The target is a bacterial ABM domain-containing protein.

Target sequence: MNLLRVVRMTFEEKHIQDFINNFEENKQKIRHFEGCKHLELWQDAHNPCIFLTYSHWESEEKLNEYRKSELFGKVWKKTKPLFSEKAVAFSSFQKTLVE

Starting minibinder sequence: SFGLSADEAYDELMRRVENGEYQDPFFLVDDFMDILEDLVDKKEYKAAAKLYKKFMDYLKRRAPGDKFAAEAASYLLDFFKIYYAPYLSPYLNQ

Modelled complex:
């Protein structure tokens, strides 16, 4: 069962475009990292400074391998200084799918 | 960490650790890396190396029987290799 990962990031307004550029540059590398099954970027409907990544991983082990990778380290190092608040993140499993 | 020395920031981080305020070992290491980055930006490499060793030794002492500390040590080592080894390795043997 895939692990569902949400990371919510809040940026200073002046840094939003830098974040978007960084995500666009790296999105394919992240999406095709071993064990990644899905990747989306969301912007909050009411506060344009808030973005969320929503991703699927084959397992928590695969997510942890990504978080320890050189790719993640470079992406995070460029992204973190752009925050206005500390990131919030959590992992879940899909309990029920309603079609 | 505005307005805090590296030692004061580390003491506050450790207070939060002792109070159980970290649930994810990645975010603990991420906060610690902010302290190192400030020292490295100021070219205080000897102080940064000393602090890195202090924190890594603490994590390794806890790691037997503590999965949280073991994972934190693993994150810290990997980030150190990527970002700080060129700057700090000369000072780790002092």
């Amino acid at each position: 069962m895939n692990l569902l990962r949400v990371v919510r990031m809040t940026f200073e307004e002046k840094h939003i475009q830098d974040f978007i550029n960084n995500f666009e540059e790296n999105k394919q590398k992240i999406r095709h990292f071993e064990g990644c099954k899905h990747l989306e970027l969301w912007q909050d409907a009411h506060n344009p400074c808030i973005f969320l990544t929503y991703s699927h991983w084959e397992s928590e082990e695969k997510l942890n391998e990504y978080r320890k990778s050189e790719l993640f380290g470079k992406v995070w190092k460029k992204t973190k200084p752009l925050f206005s608040e500390k990131a919030v993140a959590f992992s879940s499993f899909q309990k029920t799918l309603v079609e | 960490s505005f307005g805090l020395s590296a030692d004061e920031a580390y003491d506050e981080l450790m207070r939060r650790v002792e109070n159980g305020e970290y649930q994810d070992p990645f975010f603990l290491v991420d906060d610690f890396m902010d302290i190192l980055e400030d020292l490295v930006d100021k070219k205080e490499y000897k102080a940064a190396a000393k602090l890195y060793k202090k924190f890594m030794d603490y994590l390794k002492r806890r790691a037997p029987g503590d999965k949280f500390a073991a994972e934190a040590a693993s994150y810290l080592l990997d980030f150190f290799k990527i970002y700080y080894a060129p700057y700090l390795s000369p000072y780790l043997n002092q």

All structures and binding effects described here are computed, not measured.

Round 1 makes two swaps in the binder's second helix: aspartate 30 to glutamate and aspartate 34 to leucine. Once they are introduced, predicted binding becomes weaker. Originally, both aspartates form salt bridges with target Lys80, and Asp30 also hydrogen-bonds to and rests against target Trp76. The variant has no reliable bound structure. Leucine removes a charge and glutamate lengthens a closely fitted side chain, so either could be responsible. The starting design remains the template, the best design so far, on which each new variant is built.

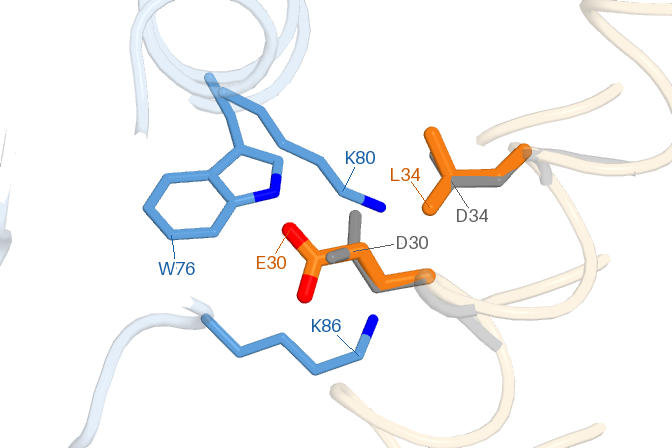
Aspartate 30 to glutamate and aspartate 34 to leucine, laid onto the template's pose, with old side chains in gray, new ones in orange, and target Trp76, Lys80 and Lys86 in blue. Throughout, dashed lines are the polar contacts of just the one model drawn; the text counts only contacts that most of the models share.

Round 2 changes isoleucine 82 to glutamate in the binder's fourth helix. Taken alone, this swap may well leave predicted binding about as tight as the template's. Neither side chain holds a steady contact with the target, which probably explains why so different a residue is tolerated. The swap is not kept.

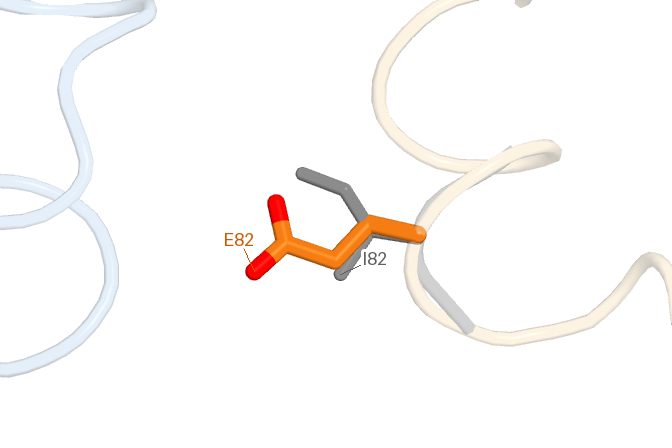
Isoleucine 82 to glutamate, with the template laid onto the variant's pose and no target residue near enough to draw.

Round 3 combines phenylalanine 26 to aspartate with glutamate 37 to lysine, both in the second helix. Due to these swaps, the modelled interaction is undermined. Binder Phe26 lies against target Phe72 and Trp76, while Glu37 has no lasting partner. The variant cannot be placed with confidence. A carboxylate would be a poor match for two aromatic rings, though the charge reversal at 37 may also contribute. The template stands.

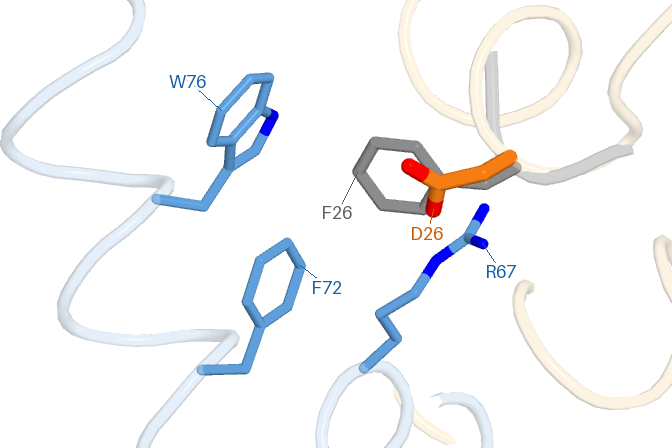
Phenylalanine 26 to aspartate, laid onto the template's pose beside target Arg67, Phe72 and Trp76.

In round 4, aspartate 24 to tryptophan weakens predicted binding to the target. From a binder loop, Asp24 forms salt bridges with target Arg5 and Arg67. Where the tryptophan would sit is uncertain, but a bulky neutral ring cannot replace that charge pairing, which is a likely reason for the loss. Asp24 stays.

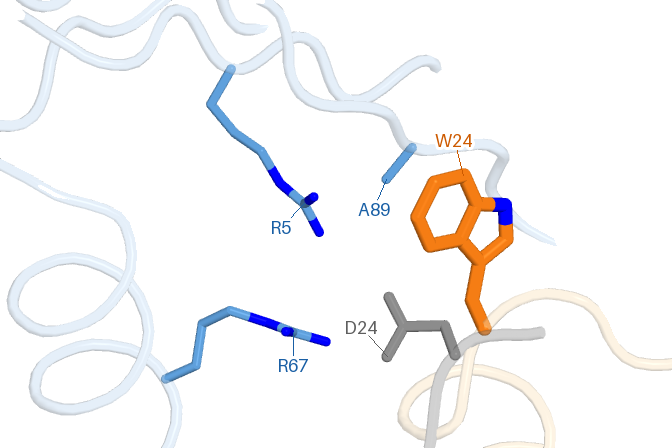
Aspartate 24 to tryptophan, with target Arg5, Arg67 and Ala89.

For round 5, consider phenylalanine 26 to arginine, which tends to worsen computed binding. This time the ring that meets target Phe72 and Trp76 is replaced with no accompanying swap, and no dependable pose emerges. The aromatic patch seems to prefer a hydrophobic partner, and a positive charge may be especially unwelcome near target Arg67. The template keeps Phe26.

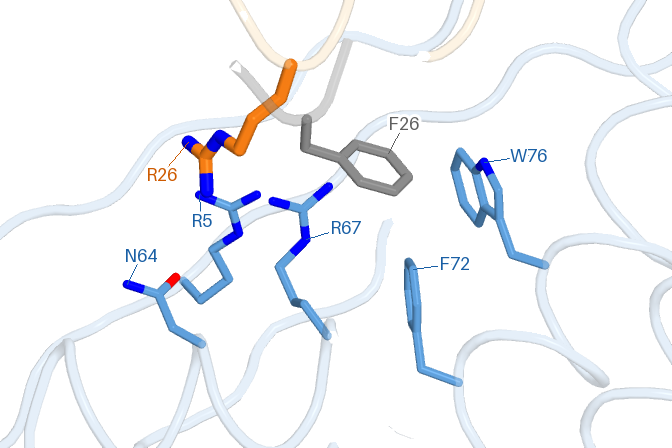
Phenylalanine 26 to arginine, with target Arg5, Asn64, Arg67, Phe72 and Trp76.

Round 6 takes phenylalanine 27 to glycine in the second helix. Once it is introduced, the binder is predicted to hold neither more tightly nor more weakly. The ring's contact with target Ala89 disappears, along with the salt bridge from binder Asp24 to target Arg5 and the hydrogen bond from binder Tyr75 to target Arg67. The contacts do not explain why these losses cost so little. The template is unchanged.

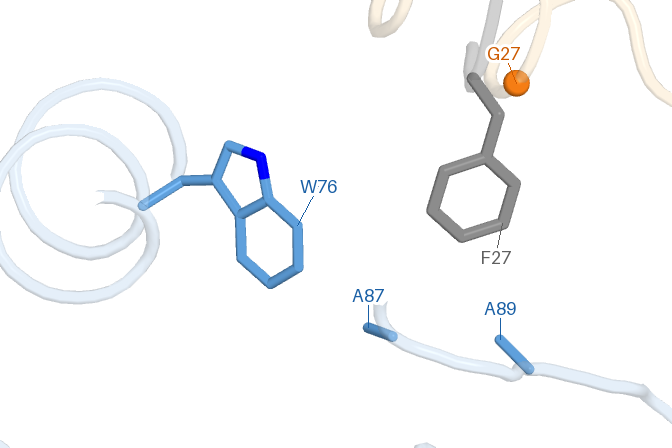
Phenylalanine 27 to glycine, with target Trp76, Ala87 and Ala89.

Round 7 changes aspartate 31 to tryptophan. On its own, this variant may well bind less tightly than the template, according to the prediction. Asp31, in the binder's second helix, pairs with Lys86 on a target loop. The variant's placement is unresolved, so the cost could come from the missing charge, the added bulk or both. The swap is dropped.

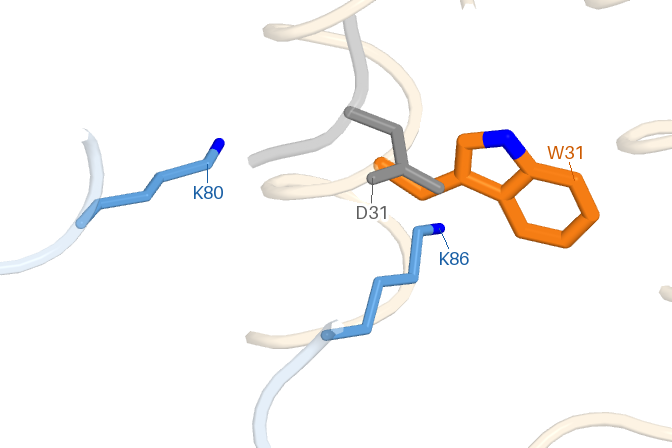
Aspartate 31 to tryptophan, with target Lys80 and Lys86.

Round 8 pairs aspartate 24 to proline with glutamate 37 to arginine. Owing to these swaps, the computed interaction suffers. No trustworthy complex forms in the model. Proline cannot make the salt bridges to target Arg5 and Arg67 and may constrain the binder's loop, while arginine adds positive charge opposite an already basic surface. Their effects cannot be separated, and neither is kept.

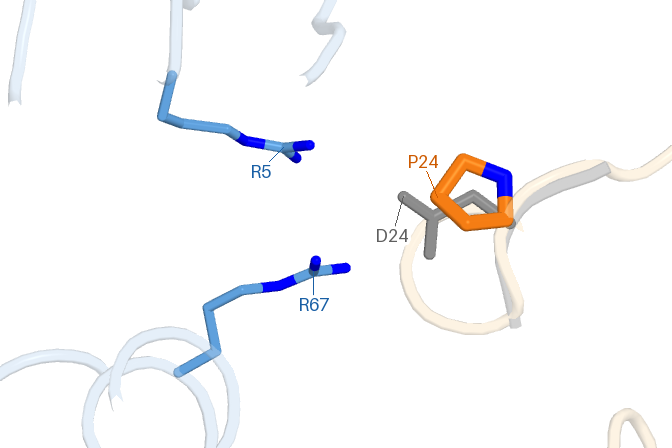
Aspartate 24 to proline, laid onto the template's pose beside target Arg5 and Arg67.

In round 9, phenylalanine 79 to tyrosine and tyrosine 83 to phenylalanine, both in the fourth helix, greatly strengthen predicted binding. Binder Phe79 leans on target Phe72, whereas Tyr79 lies against target Gly73 and hydrogen-bonds to the backbone of target Arg67. Binder Tyr83 meets only target Lys77, whereas Phe83 covers target Gly73, Lys74 and Lys77. Binder Glu37 also gains a salt bridge with that Lys77.

In effect, a hydroxyl moves from one ring to the other. It plausibly helps at 79 because it finds a backbone partner, while a bare ring at 83 suits the flat surface at the glycine and the hydrocarbon stems of the lysines. The credit belongs to the pair, and this variant becomes the template.

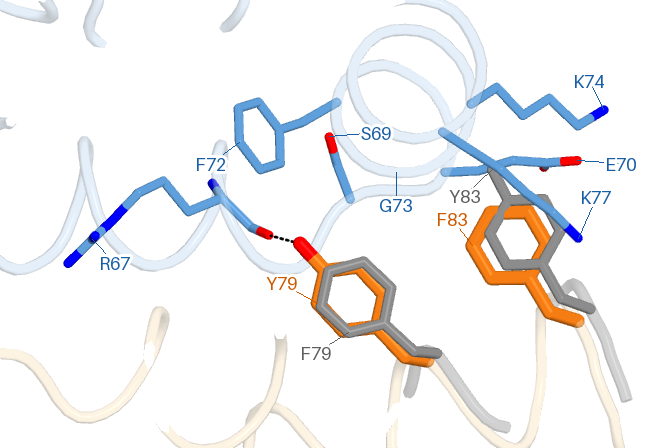
Phenylalanine 79 to tyrosine and tyrosine 83 to phenylalanine, with target residues including Arg67, Phe72, Gly73, Lys74 and Lys77.

For round 10, consider glutamate 37 to glutamine with tyrosine 79 to lysine, which together tend to worsen modelled binding. Binder Gln37 only grazes target Lys77, where the glutamate makes a salt bridge. Binder Lys79 keeps the hydrogen bond to the backbone of target Arg67 but no longer covers target Gly73. Elsewhere, binder Phe26 leaves target Phe72 and Trp76 for Asn64, and binder Asp30 loses its salt bridge with target Lys80. Keeping the hydrogen bond is apparently not enough to hold the interface in place. Both swaps are discarded.

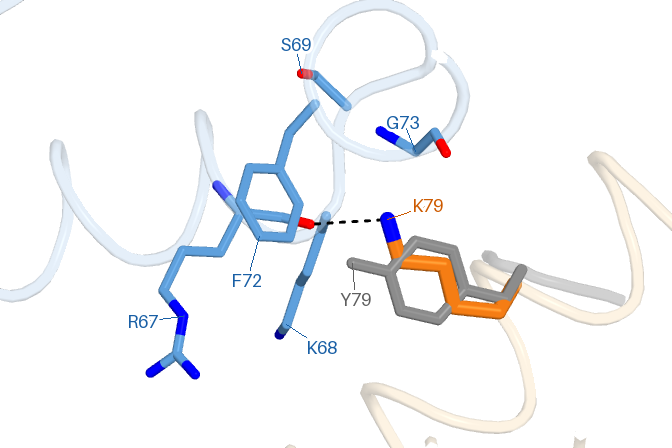
Tyrosine 79 to lysine, with target Arg67, Lys68, Ser69, Phe72 and Gly73.

Round 11 brings aspartate 34 to serine and tyrosine 75 to asparagine. Once both are in place, the design is expected to be a weaker binder. Ser34 offers target Lys80 a hydrogen bond in place of a salt bridge. In the fourth helix, Tyr75 hydrogen-bonds to target Asn64 and Arg67 and lies along Arg67 and Lys68, but the shorter Asn75 reaches only Lys68. Lost charge and lost ring surface may both matter, and a new contact between binder Tyr79 and target Lys68 does not compensate. The template stays as it is.

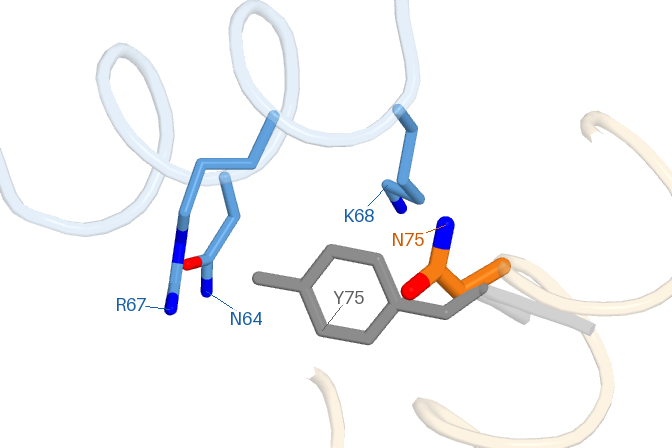
Tyrosine 75 to asparagine, with target Asn64, Arg67 and Lys68.

Round 12 changes tyrosine 75 to phenylalanine. Taken alone, this swap may well give tighter predicted binding than the template has. The hydrogen bonds to target Asn64 and Arg67 go, but the ring stays against target Arg67 and Lys68 and now presses on Asn64 too. This suggests that the ring is the useful part here, and that the hydroxyl's bonds do not repay the cost of taking it out of water. Phe75 joins the template.

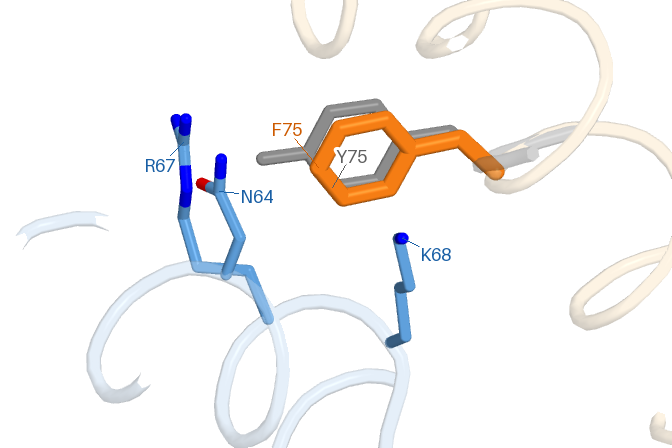
Tyrosine 75 to phenylalanine, with target Asn64, Arg67 and Lys68.

Round 13 takes aspartate 78 to alanine, one turn along the same helix. Due to this swap, the predicted interaction is reinforced. Both residues sit against target Lys68, so the contacts alone do not explain the gain. The aspartate makes no salt bridge there, and alanine may avoid partly burying a charge while also favoring the helix. Ala78 is carried forward.

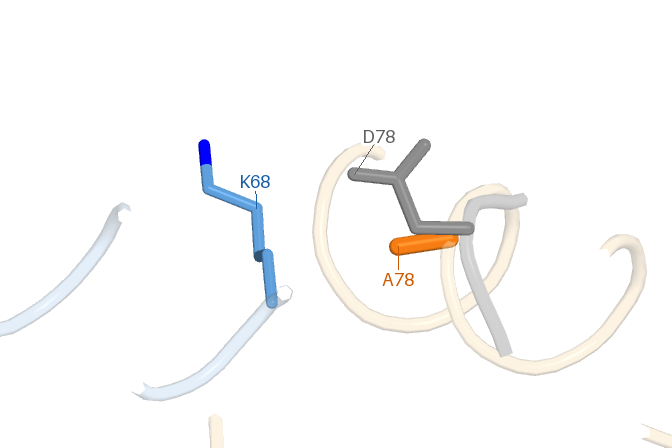
Aspartate 78 to alanine, with target Lys68.

In round 14, phenylalanine 83 to asparagine weakens computed binding. Asn83 still touches target Lys77 and hydrogen-bonds to the backbone of target Gly73, but the ring's packing over target Gly73 and Lys74 is gone. Binder Ile82 picks up a contact with that glycine, while binder Phe27 loses one that it makes with target Trp76 in the template. A broad nonpolar face seems to be worth more here than a hydrogen bond, and Phe83 stays.

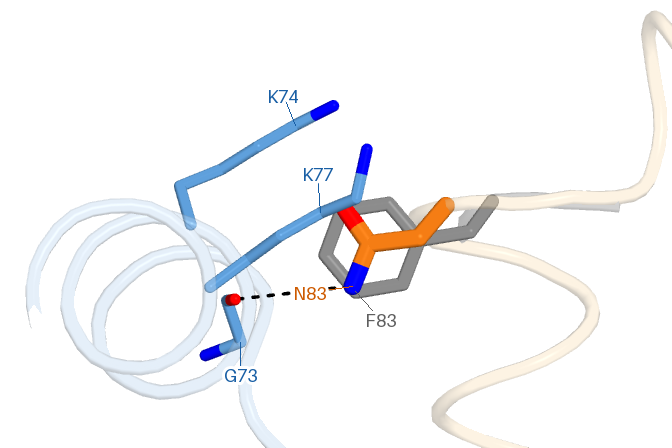
Phenylalanine 83 to asparagine, with target Gly73, Lys74 and Lys77.

For round 15, consider aspartate 34 to leucine with phenylalanine 83 to isoleucine, a pair that worsens predicted binding sharply. Leu34 rests on target Lys80 without pairing with its charge, and Ile83 has no consistent target contact. Binder Glu37 loses its salt bridge with target Lys77, binder Phe26 loses the contact it now has with target Arg67, and binder Arg16 comes near the like charge of target Lys86. Hydrophobic character alone seems a poor substitute for an acid and a ring, although each swap's share is unknown. Neither is retained.

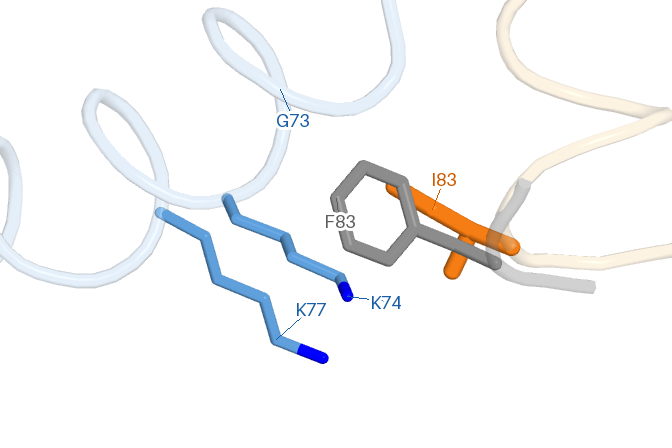
Phenylalanine 83 to isoleucine, with target Gly73, Lys74 and Lys77.

Round 16 combines aspartate 24 to alanine and phenylalanine 26 to isoleucine. Once they are introduced, modelled binding becomes far weaker. The variant finds no convincing position on the target. Alanine cannot form salt bridges with target Arg5 and Arg67, and a branched isoleucine probably cannot span target Arg67, Phe72 and Trp76 as the ring does. The template keeps both original residues.

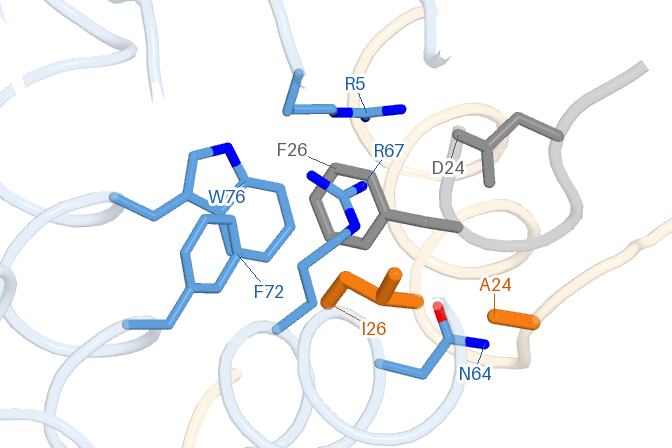
Aspartate 24 to alanine and phenylalanine 26 to isoleucine, with target Arg5, Asn64, Arg67, Phe72 and Trp76.

Round 17 changes phenylalanine 26 to tyrosine and aspartate 30 to tryptophan. Taken together, they may well leave predicted binding far looser than the template's. Tyr26 keeps target Phe72 and Trp76 but not Arg67. Trp30 spreads over target Gly73, Trp76, Lys77 and Lys80, giving up the aspartate's hydrogen bonds and salt bridge. Binder Asp31 now pairs with target Lys80 and binder Phe27 reaches target Ala87, but binder Phe75 leaves target Asn64 and binder Arg16 approaches target Lys86. The extra packing may not make up for the lost polar bonds, though the hydroxyl at 26 could also be costly. The variant is set aside.

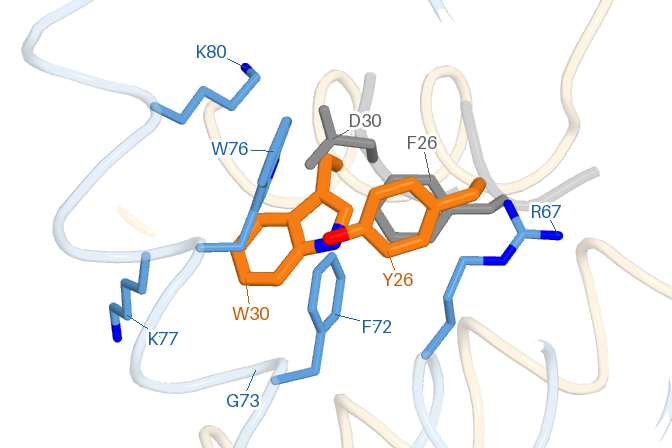
Phenylalanine 26 to tyrosine and aspartate 30 to tryptophan, with target Arg67, Phe72, Gly73, Trp76, Lys77 and Lys80.

Round 18 takes aspartate 24 to tyrosine. Due to this swap, the computed interaction is severely undermined. Tyr24 merely brushes target Ala89 and Phe90, and the salt bridges to target Arg5 and Arg67 vanish. Binder Phe26, Phe27 and Phe75 also lose contact with target Arg67, Trp76 and Asn64, respectively. The small acid may therefore help seat the wider interface, which fits the losses in every variant that replaces it. The swap is not adopted.

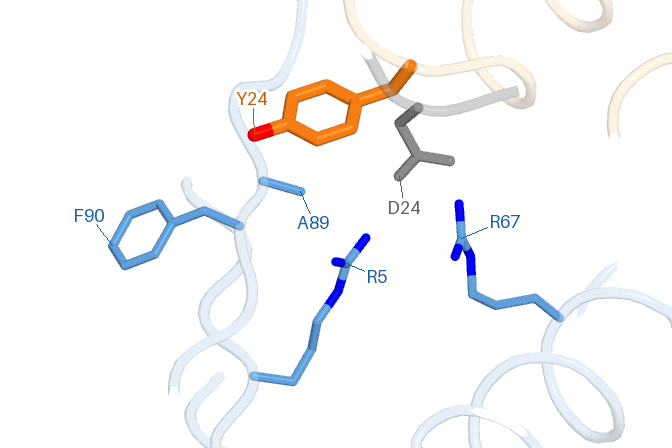
Aspartate 24 to tyrosine, with target Arg5, Arg67, Ala89 and Phe90.

The best design overall is the template from round 13, carrying Phe75, Ala78, Tyr79 and Phe83. It is predicted to bind far better than the start, and its interface is modelled with confidence.

Final sequence: SFGLSADEAYDELMRRVENGEYQDPFFLVDDFMDILEDLVDKKEYKAAAKLYKKFMDYLKRRAPGDKFAAEAASFLLAYFKIFYAPYLSPYLNQ

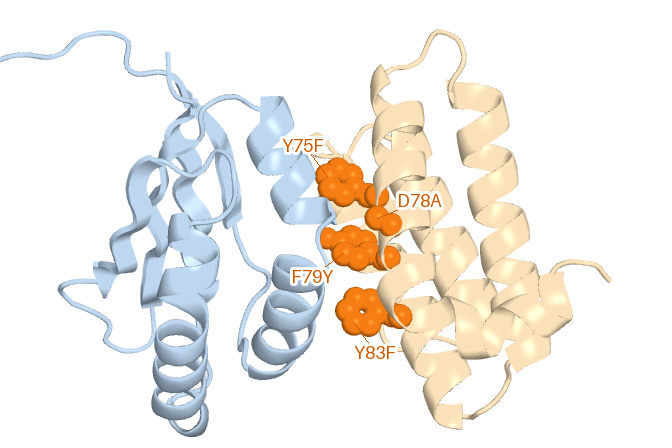
The whole final complex, with the target in pale blue, the binder in pale orange and the side chains that differ from the start as orange spheres.

The predictions favor a binder that meets this lysine- and arginine-rich site with acids and aromatic rings. The acids lie in the loop and second helix: Asp24 for target Arg5 and Arg67, Asp30 and Asp34 for target Lys80, Asp31 for target Lys86, and Glu37 for target Lys77. Single swaps support Asp24 and Asp31, while the case for the others rests on contacts and paired swaps. Binder Phe26 supplies the ring for target Phe72 and Trp76.

Along the binder's fourth helix, the predictions favor phenylalanine at 75 and 83, tyrosine at 79, where it can reach the target backbone, and alanine over aspartate at 78. Positions 27 and 82 each tolerate a drastic swap, at least in the starting design. The changes to avoid are replacing salt-bridging acids with neutral or bulky residues, putting a charge at 26, and trading the rings at 75, 79 and 83 for nonaromatic side chains, even ones that offer a hydrogen bond.